A minibinder against the Thiorhodovibrio nucleoid-associated protein Thi970DRAFT_02322

Target sequence: MIEDLDKILTIAGRMQTEMPALKEKLAATDFTAEAGGGAVSATVNGKLGIVDLKIAEQIRNDPTTDYDLLETLIKAAISAAQAQAADAAAKAMKELTGGMDIAEG

Starting binder sequence: MTREEIEELYLEFRERVGEKGKNLDPQERLFFGPFIAQAEESKDTNPEKFEILVRAFLAAFDS

Predicted complex (target, then binder):
């Protein structure tokens, strides 16, 4: 109760004072992921904007390309890059909250 | 916390998240999404953790 209040105020204070710098750092960070063994590469930023999308030259030049598969790989690459950005944000938030185990006595 | 107290705190949390969410940009959603999910998961599994997380959120962003 009173011990919980100290933890609450510590975490709240870190969120208020450290959050602006973390937002700026994340916004300046790009996250790149691939799908299909490199057939598709996607890059997103910390604001989840898609910064780049590359399809391997061999795929682009192949008239037999399976476009249903390519669409799936594009979605997978973008989703994976977005997951990296989300993971970076989650790790930053966990650091601000002083770690995971608040029930630790 | 009693179950009633947990539910009341959860309703307050949901209301404040909804209000703040209307003004969150995509980057802010990246920071708060994992936090909200952790708080919601802990509501039934670890009420002590739930209370700490929710009250810290309310204290940090309610004013």
């Amino acid at each position: 109760m009173i011990e919980d209040l100290d933890k609450i105020l510590t975490i709240a204070g870190r969120m208020q004072t450290e959050m602006p710098a973390l937002k700026e750092k994340l916004a300046a960070t790009d996250f790149t992921a691939e799908a299909g063994g490199g057939a598709v590469s996607a890059t997103v930023n910390g604001k989840l904007g898609i910064v780049d999308l590359k399809i391997a030259e061999q795929i682009r030049n192949d008239p037999t390309t399976d476009y249903d598969l390519l669409e799936t790989l594009i979605k997978a690459a973008i989703s994976a890059a977005q997951a990296q950005a989300a993971d970076a944000a989650a790790k930053a938030m966990k650091e601000l909250t002083g770690g995971m185990d608040i029930a630790e006595g | 916390m009693t179950r009633e107290e947990i539910e009341e705190l959860y309703l307050e949390f949901r209301e404040r998240v909804g209000e703040k969410g209307k003004n969150l940009d995509p980057q802010e959603r990246l920071f708060f999404g994992p936090f909200i999910a952790q708080a919601e998961e802990s509501k039934d599994t670890n009420p002590e953790k739930f209370e700490i997380l929710v009250r810290a959120f309310l204290a940090a962003f309610d004013s």

The site was largely helical and nonpolar. The binder's second helix lay against target Met19, Leu22, Leu26 and the stretch from Ala85 to Thr97, with target Lys23 at one edge. Its third helix ran along the target from Asp4 to Gln16. All structures were predicted, and the binding outcomes rest on computed assessments of their interfaces rather than on measurement. Each candidate carried replacements in the binder and was compared with the reference, the best design up to that point.

The first candidate carried Q27T. Binder Gln27 had touched target Lys23 and Lys47 and hydrogen-bonded to the Lys23 backbone. Predicted binding was improved, and the candidate became the reference. Thr27 lay against target Lys23 and Leu26 and bonded to the backbone of Gly46, while binder Asp25 gained a salt bridge to Lys23. A short, branched side chain probably supplied both packing and a polar anchor with little loss of flexibility.

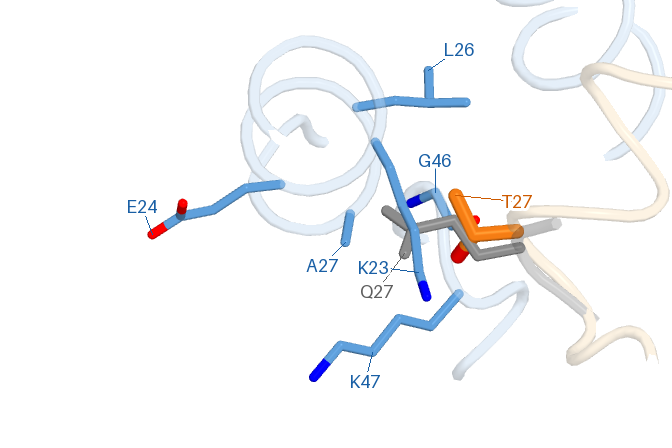
Q27T near target Lys23, Leu26 and Gly46, with the old side chain gray, the new one orange and target residues blue. Here and below, any dashes link polar atoms that lie close in one sampled model; a bond that most other predictions lack is treated as absent in the text.

E28R replaced a glutamate that rested against target Lys23 and formed a salt bridge with it. This was predicted to impair binding severely, and Glu28 was kept. No reliable binding arrangement emerged, so new contacts could not be assigned. Reversing the charge presumably turned attraction to the lysine into repulsion.

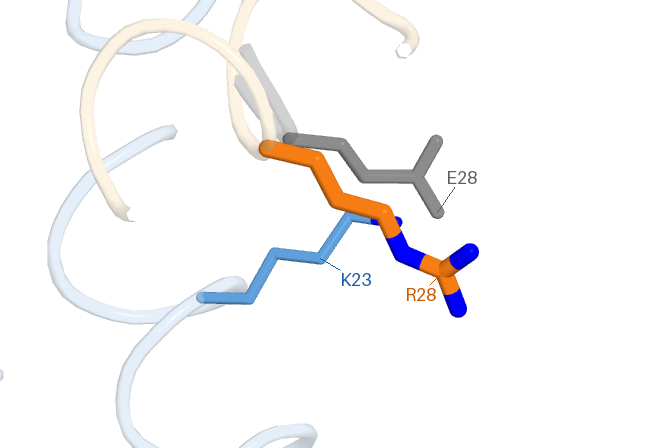
E28R beside target Lys23.

L30A shortened a side chain that touched target Leu26, Leu48, Ala85 and Ala86. Predicted binding fell sharply, and the replacement was dropped. The complex could not be modelled with confidence. Alanine's single methyl group probably left this nonpolar hollow unfilled.

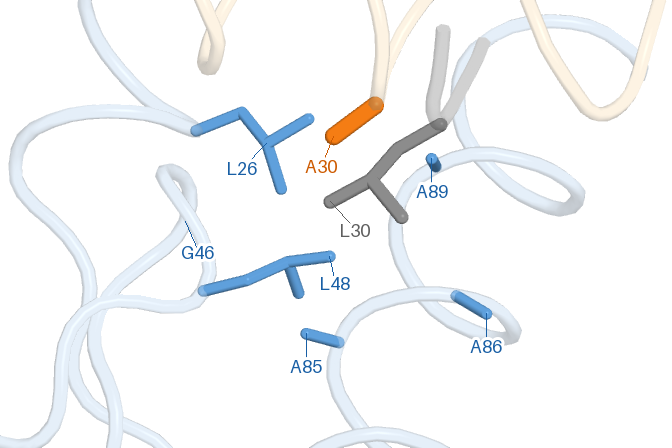
L30A among target Leu26, Leu48, Ala85 and Ala86.

In P34A, the outgoing proline sat within the second helix, against target Ala90. The replacement was predicted to improve binding and was carried forward. Ala34 kept that contact, and binder Gln38 gained a hydrogen bond to target Thr97. Proline lacks the amide hydrogen that helical bonding requires, so alanine may have allowed a more regular helix while remaining small.

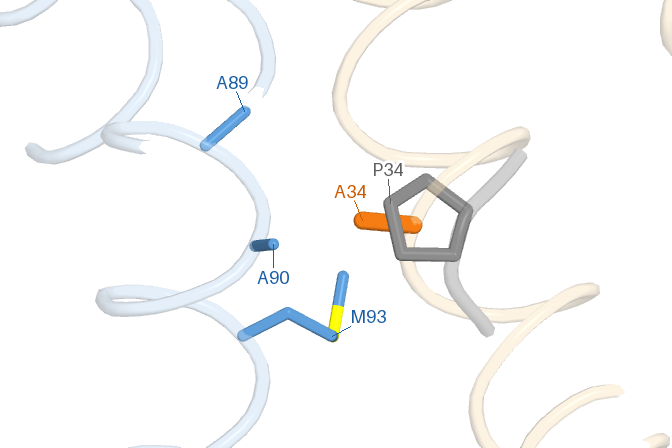
P34A facing target Ala89, Ala90 and Met93.

The next candidate combined F35Y/E48R. Binder Phe35 had contacted target Met15, Met93 and Thr97, and Glu48 had stood near the like charge of target Asp4. Predicted binding was improved, and both replacements entered the reference. Tyr35 preserved the aromatic contacts, while Arg48 formed a salt bridge with Asp4 and touched target Ile102. Relief of charge repulsion was a plausible cause, but neither replacement was tested alone.

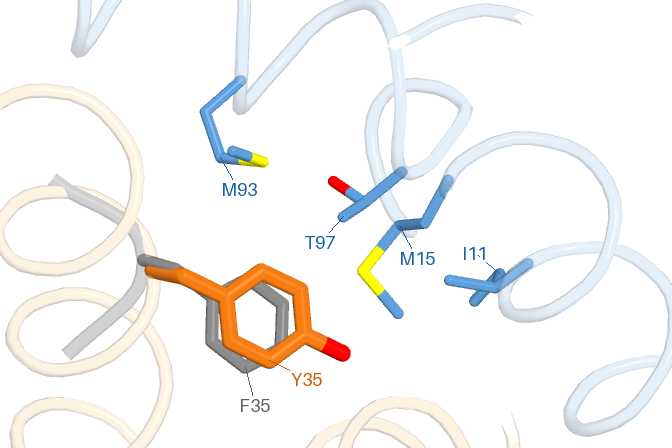
F35Y amid target Ile11, Met15, Met93 and Thr97.

A59L enlarged a third-helix residue that only grazed target Ala12 and Gln16. The candidate was predicted to bind better and took over as the reference. Leu59 settled against target Leu9 and Ala12, apparently covering nonpolar surface beyond the reach of alanine.

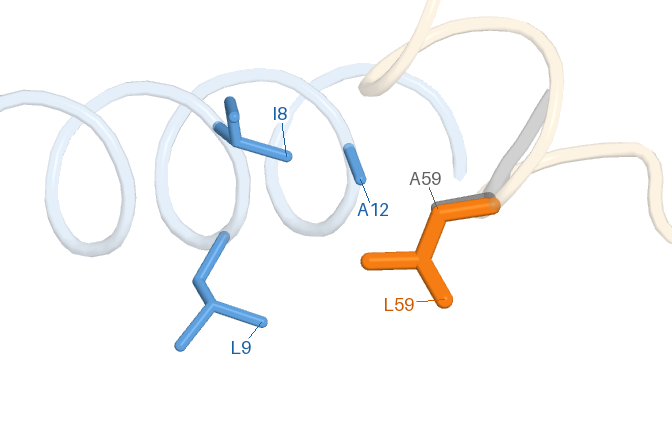
A59L alongside target Ile8, Leu9 and Ala12.

A34L made the same substitution where binder Ala34 met target Ala90 and Met93. Here predicted binding was greatly reduced, and alanine stayed. Leu34 touched target Ala89 and Ala90, but binder Leu30 lost its contacts with target Leu48 and Ala85, and the hydrogen bond from Gln38 to target Thr97 disappeared. The helices probably approached too closely here to admit leucine without displacing its neighbors.

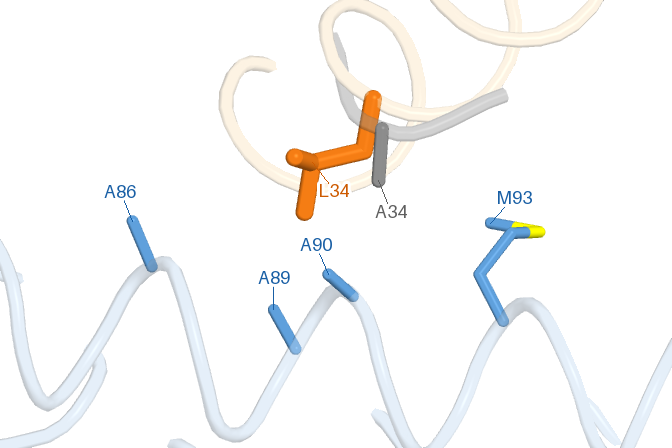
A34L opposite target Ala89, Ala90 and Met93.

E28D/K49E altered both the binder glutamate paired with target Lys23 and a lysine lying against target Ile102. The pair was predicted to impair binding and was set aside. Asp28 still made the salt bridge and Glu49 still touched Ile102, so the contacts offered no clear explanation.

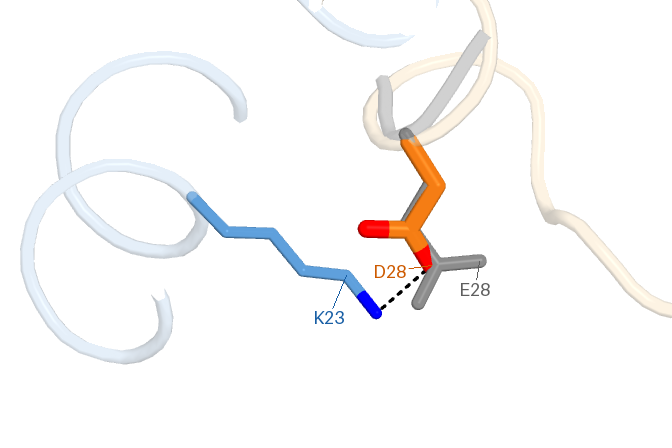
E28D next to target Lys23.

K49E was then tried alone, again replacing the lysine beside target Ile102. Predicted binding was essentially unchanged, and the reference stood. Glu49 lay near the like charge of target Asp101, and binder Ala34 lost contact with target Met93, at no evident cost. This pointed to E28D as the likelier source of the preceding loss, perhaps because the shorter aspartate met Lys23 with poorer geometry.

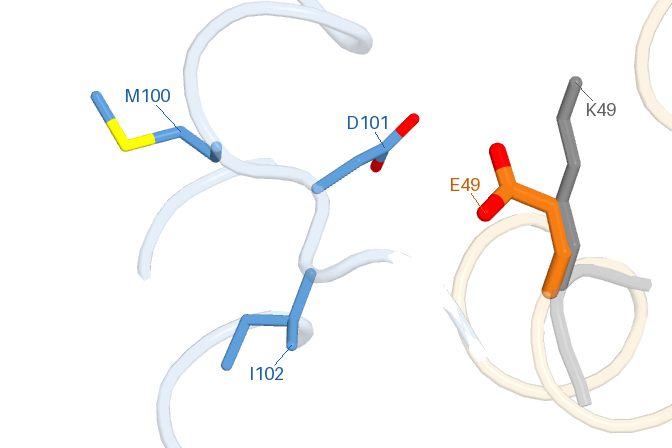
K49E near target Met100, Asp101 and Ile102.

T27Q restored the original glutamine in place of the threonine that touched target Lys23 and Leu26 and bonded to Gly46. The reversal reduced predicted binding and was not retained. Gln27 returned to the Lys23 backbone and Lys47, while binder Asp25 lost its salt bridge to Lys23 and binder Pro26 lost contact with Lys47. Threonine thus seemed to help position the surrounding residues as well.

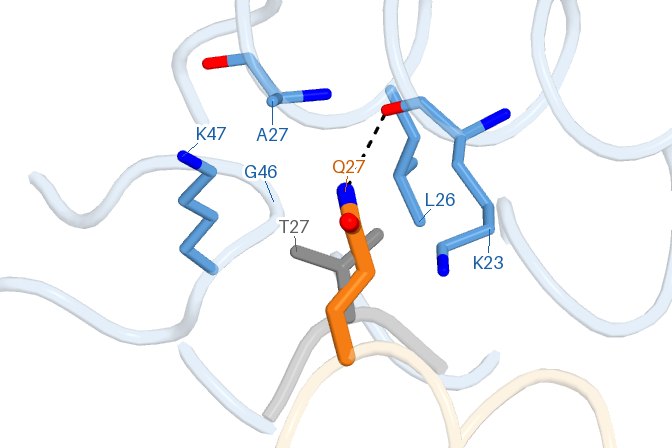
T27Q beside target Lys23, Leu26, Gly46 and Lys47.

F31L/D62R joined replacements in very different settings. Binder Phe31 was surrounded by target Met19, Leu22, Lys23, Leu26, Ala89 and Met93, whereas Asp62, in the terminal loop, had no persistent partner. Together they were predicted to improve binding, and both were adopted. Leu31 kept all the contacts of the ring, and Arg62 likewise found no lasting partner. Binder Thr27, Phe32 and Tyr35 gained contacts with target Ala27, Met19 and Ile11, respectively. The smaller leucine may have let the helix seat more closely, although its effect could not be separated from the change in charge.

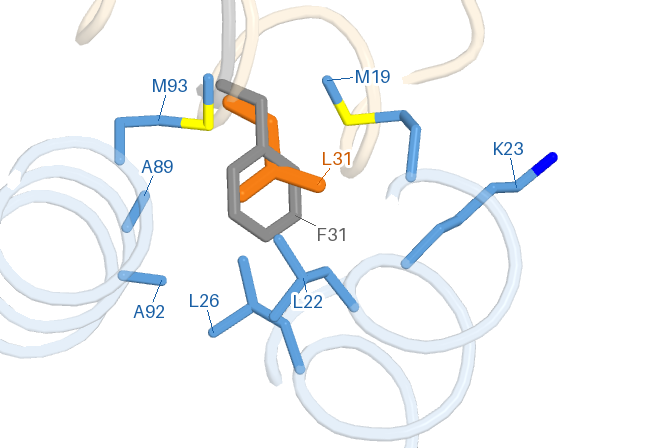
F31L among target Met19, Leu22, Lys23, Leu26, Ala89 and Met93.

K49E was revisited in this new reference, where binder Lys49 still touched target Ile102. Once more predicted binding hardly moved, and lysine remained. Glu49 maintained the contact, and binder Leu59 picked up one with target Leu9. The contact with Ile102 probably used the hydrocarbon stem common to both side chains.

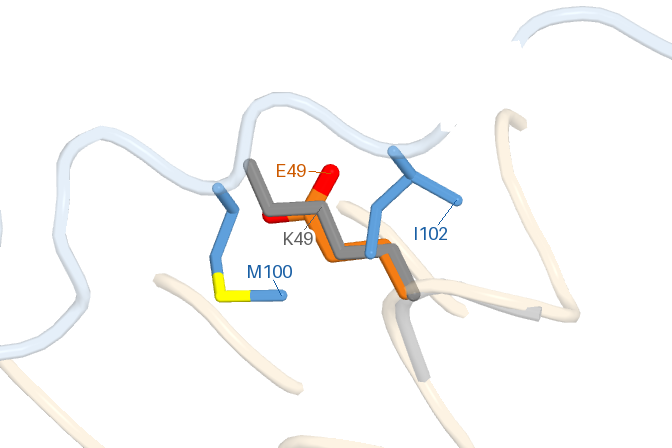
K49E beside target Met100 and Ile102.

R48K exchanged the arginine that contacted target Ile102 and formed a salt bridge with Asp4. The candidate was predicted to bind about as well as the reference, which kept Arg48. Lys48 preserved both interactions, though binder Glu51 now lay near the like charge of Asp4. Either positive group appeared adequate.

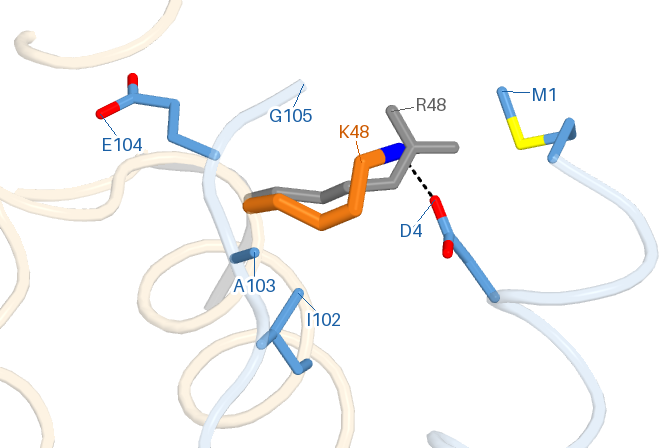
R48K near target Asp4 and Ile102.

I52Y introduced an aromatic ring where binder Ile52 nestled among target Asp4, Lys7, Ile8, Met100 and Ile102. A large loss of binding was predicted, and the candidate was discarded. Its placement on the target was uncertain. Tyrosine was probably too long and rigid for the space that isoleucine occupied.

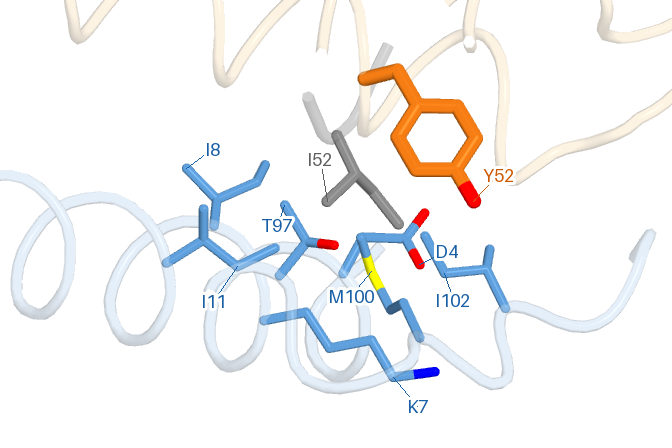
I52Y, overlaid on the earlier design's pose, among target Asp4, Lys7, Ile8, Met100 and Ile102.

T27V removed the hydroxyl from binder Thr27, which touched target Lys23, Leu26 and Ala27 and bonded to the Gly46 backbone. Predicted binding was reduced, so threonine was retained. Val27 kept the packing and added target Lys47, but could not form the hydrogen bond. Since valine closely resembles threonine in shape, and glutamine had also missed Gly46, that particular bond seemed to matter.

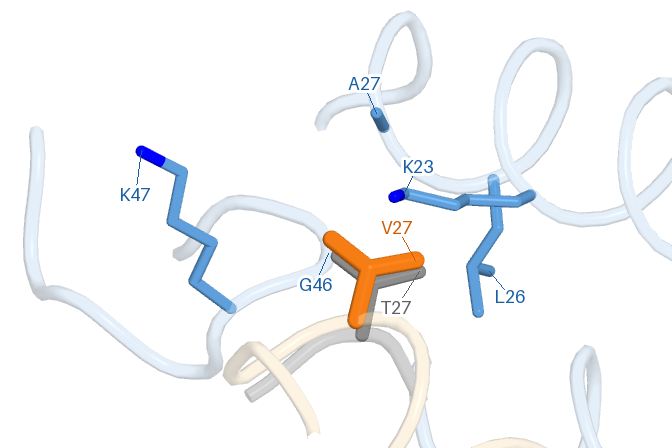
T27V near target Lys23, Leu26, Ala27 and Gly46.

F32L replaced a binder ring whose only partner was target Met19. It made no appreciable difference to predicted binding, and Phe32 stayed. Leu32 scarcely reached Met19, and binder Phe57 lost contact with target Met15, suggesting that these contacts contributed little.

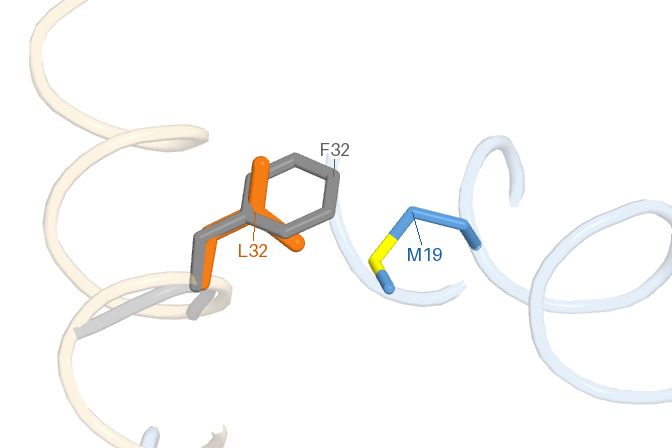
F32L beside target Met19.

The best design overall carried Q27T/F31L/P34A/F35Y/E48R/A59L/D62R. It was predicted to bind far better than the starting design, through a confidently modelled interface.

Final binder sequence: MTREEIEELYLEFRERVGEKGKNLDPTERLLFGAYIAQAEESKDTNPRKFEILVRAFLLAFRS

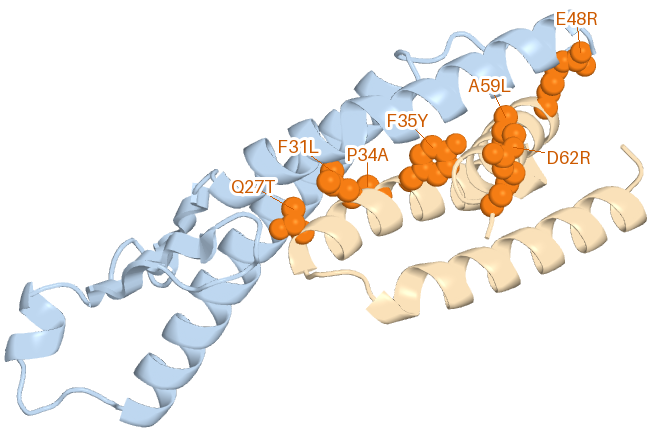
The final complex, with the target pale blue, the binder pale orange and side chains that differ from the start as orange spheres.

For this target, the predictions favored nonpolar side chains matched to the available space. On the binder, these were leucine at 30, alanine at 34, isoleucine at 52 and leucine at 59, reaching toward target Ala12. Leu31 and Tyr35 covered the target's methionine-rich surface, though each was introduced only as part of a pair.

Around this core, the predictions favored threonine at 27 for the target's Gly46 backbone, glutamate at 28 for its Lys23, and probably a positive residue at 48 for its Asp4. Binder positions 32 and 49 tolerated the replacements tried. The choices to avoid were a positive charge at 28, and probably aspartate there too, a truncated side chain at 30, proline or added bulk at 34, a large ring at 52, and anything at 27 that gave up the bond to Gly46.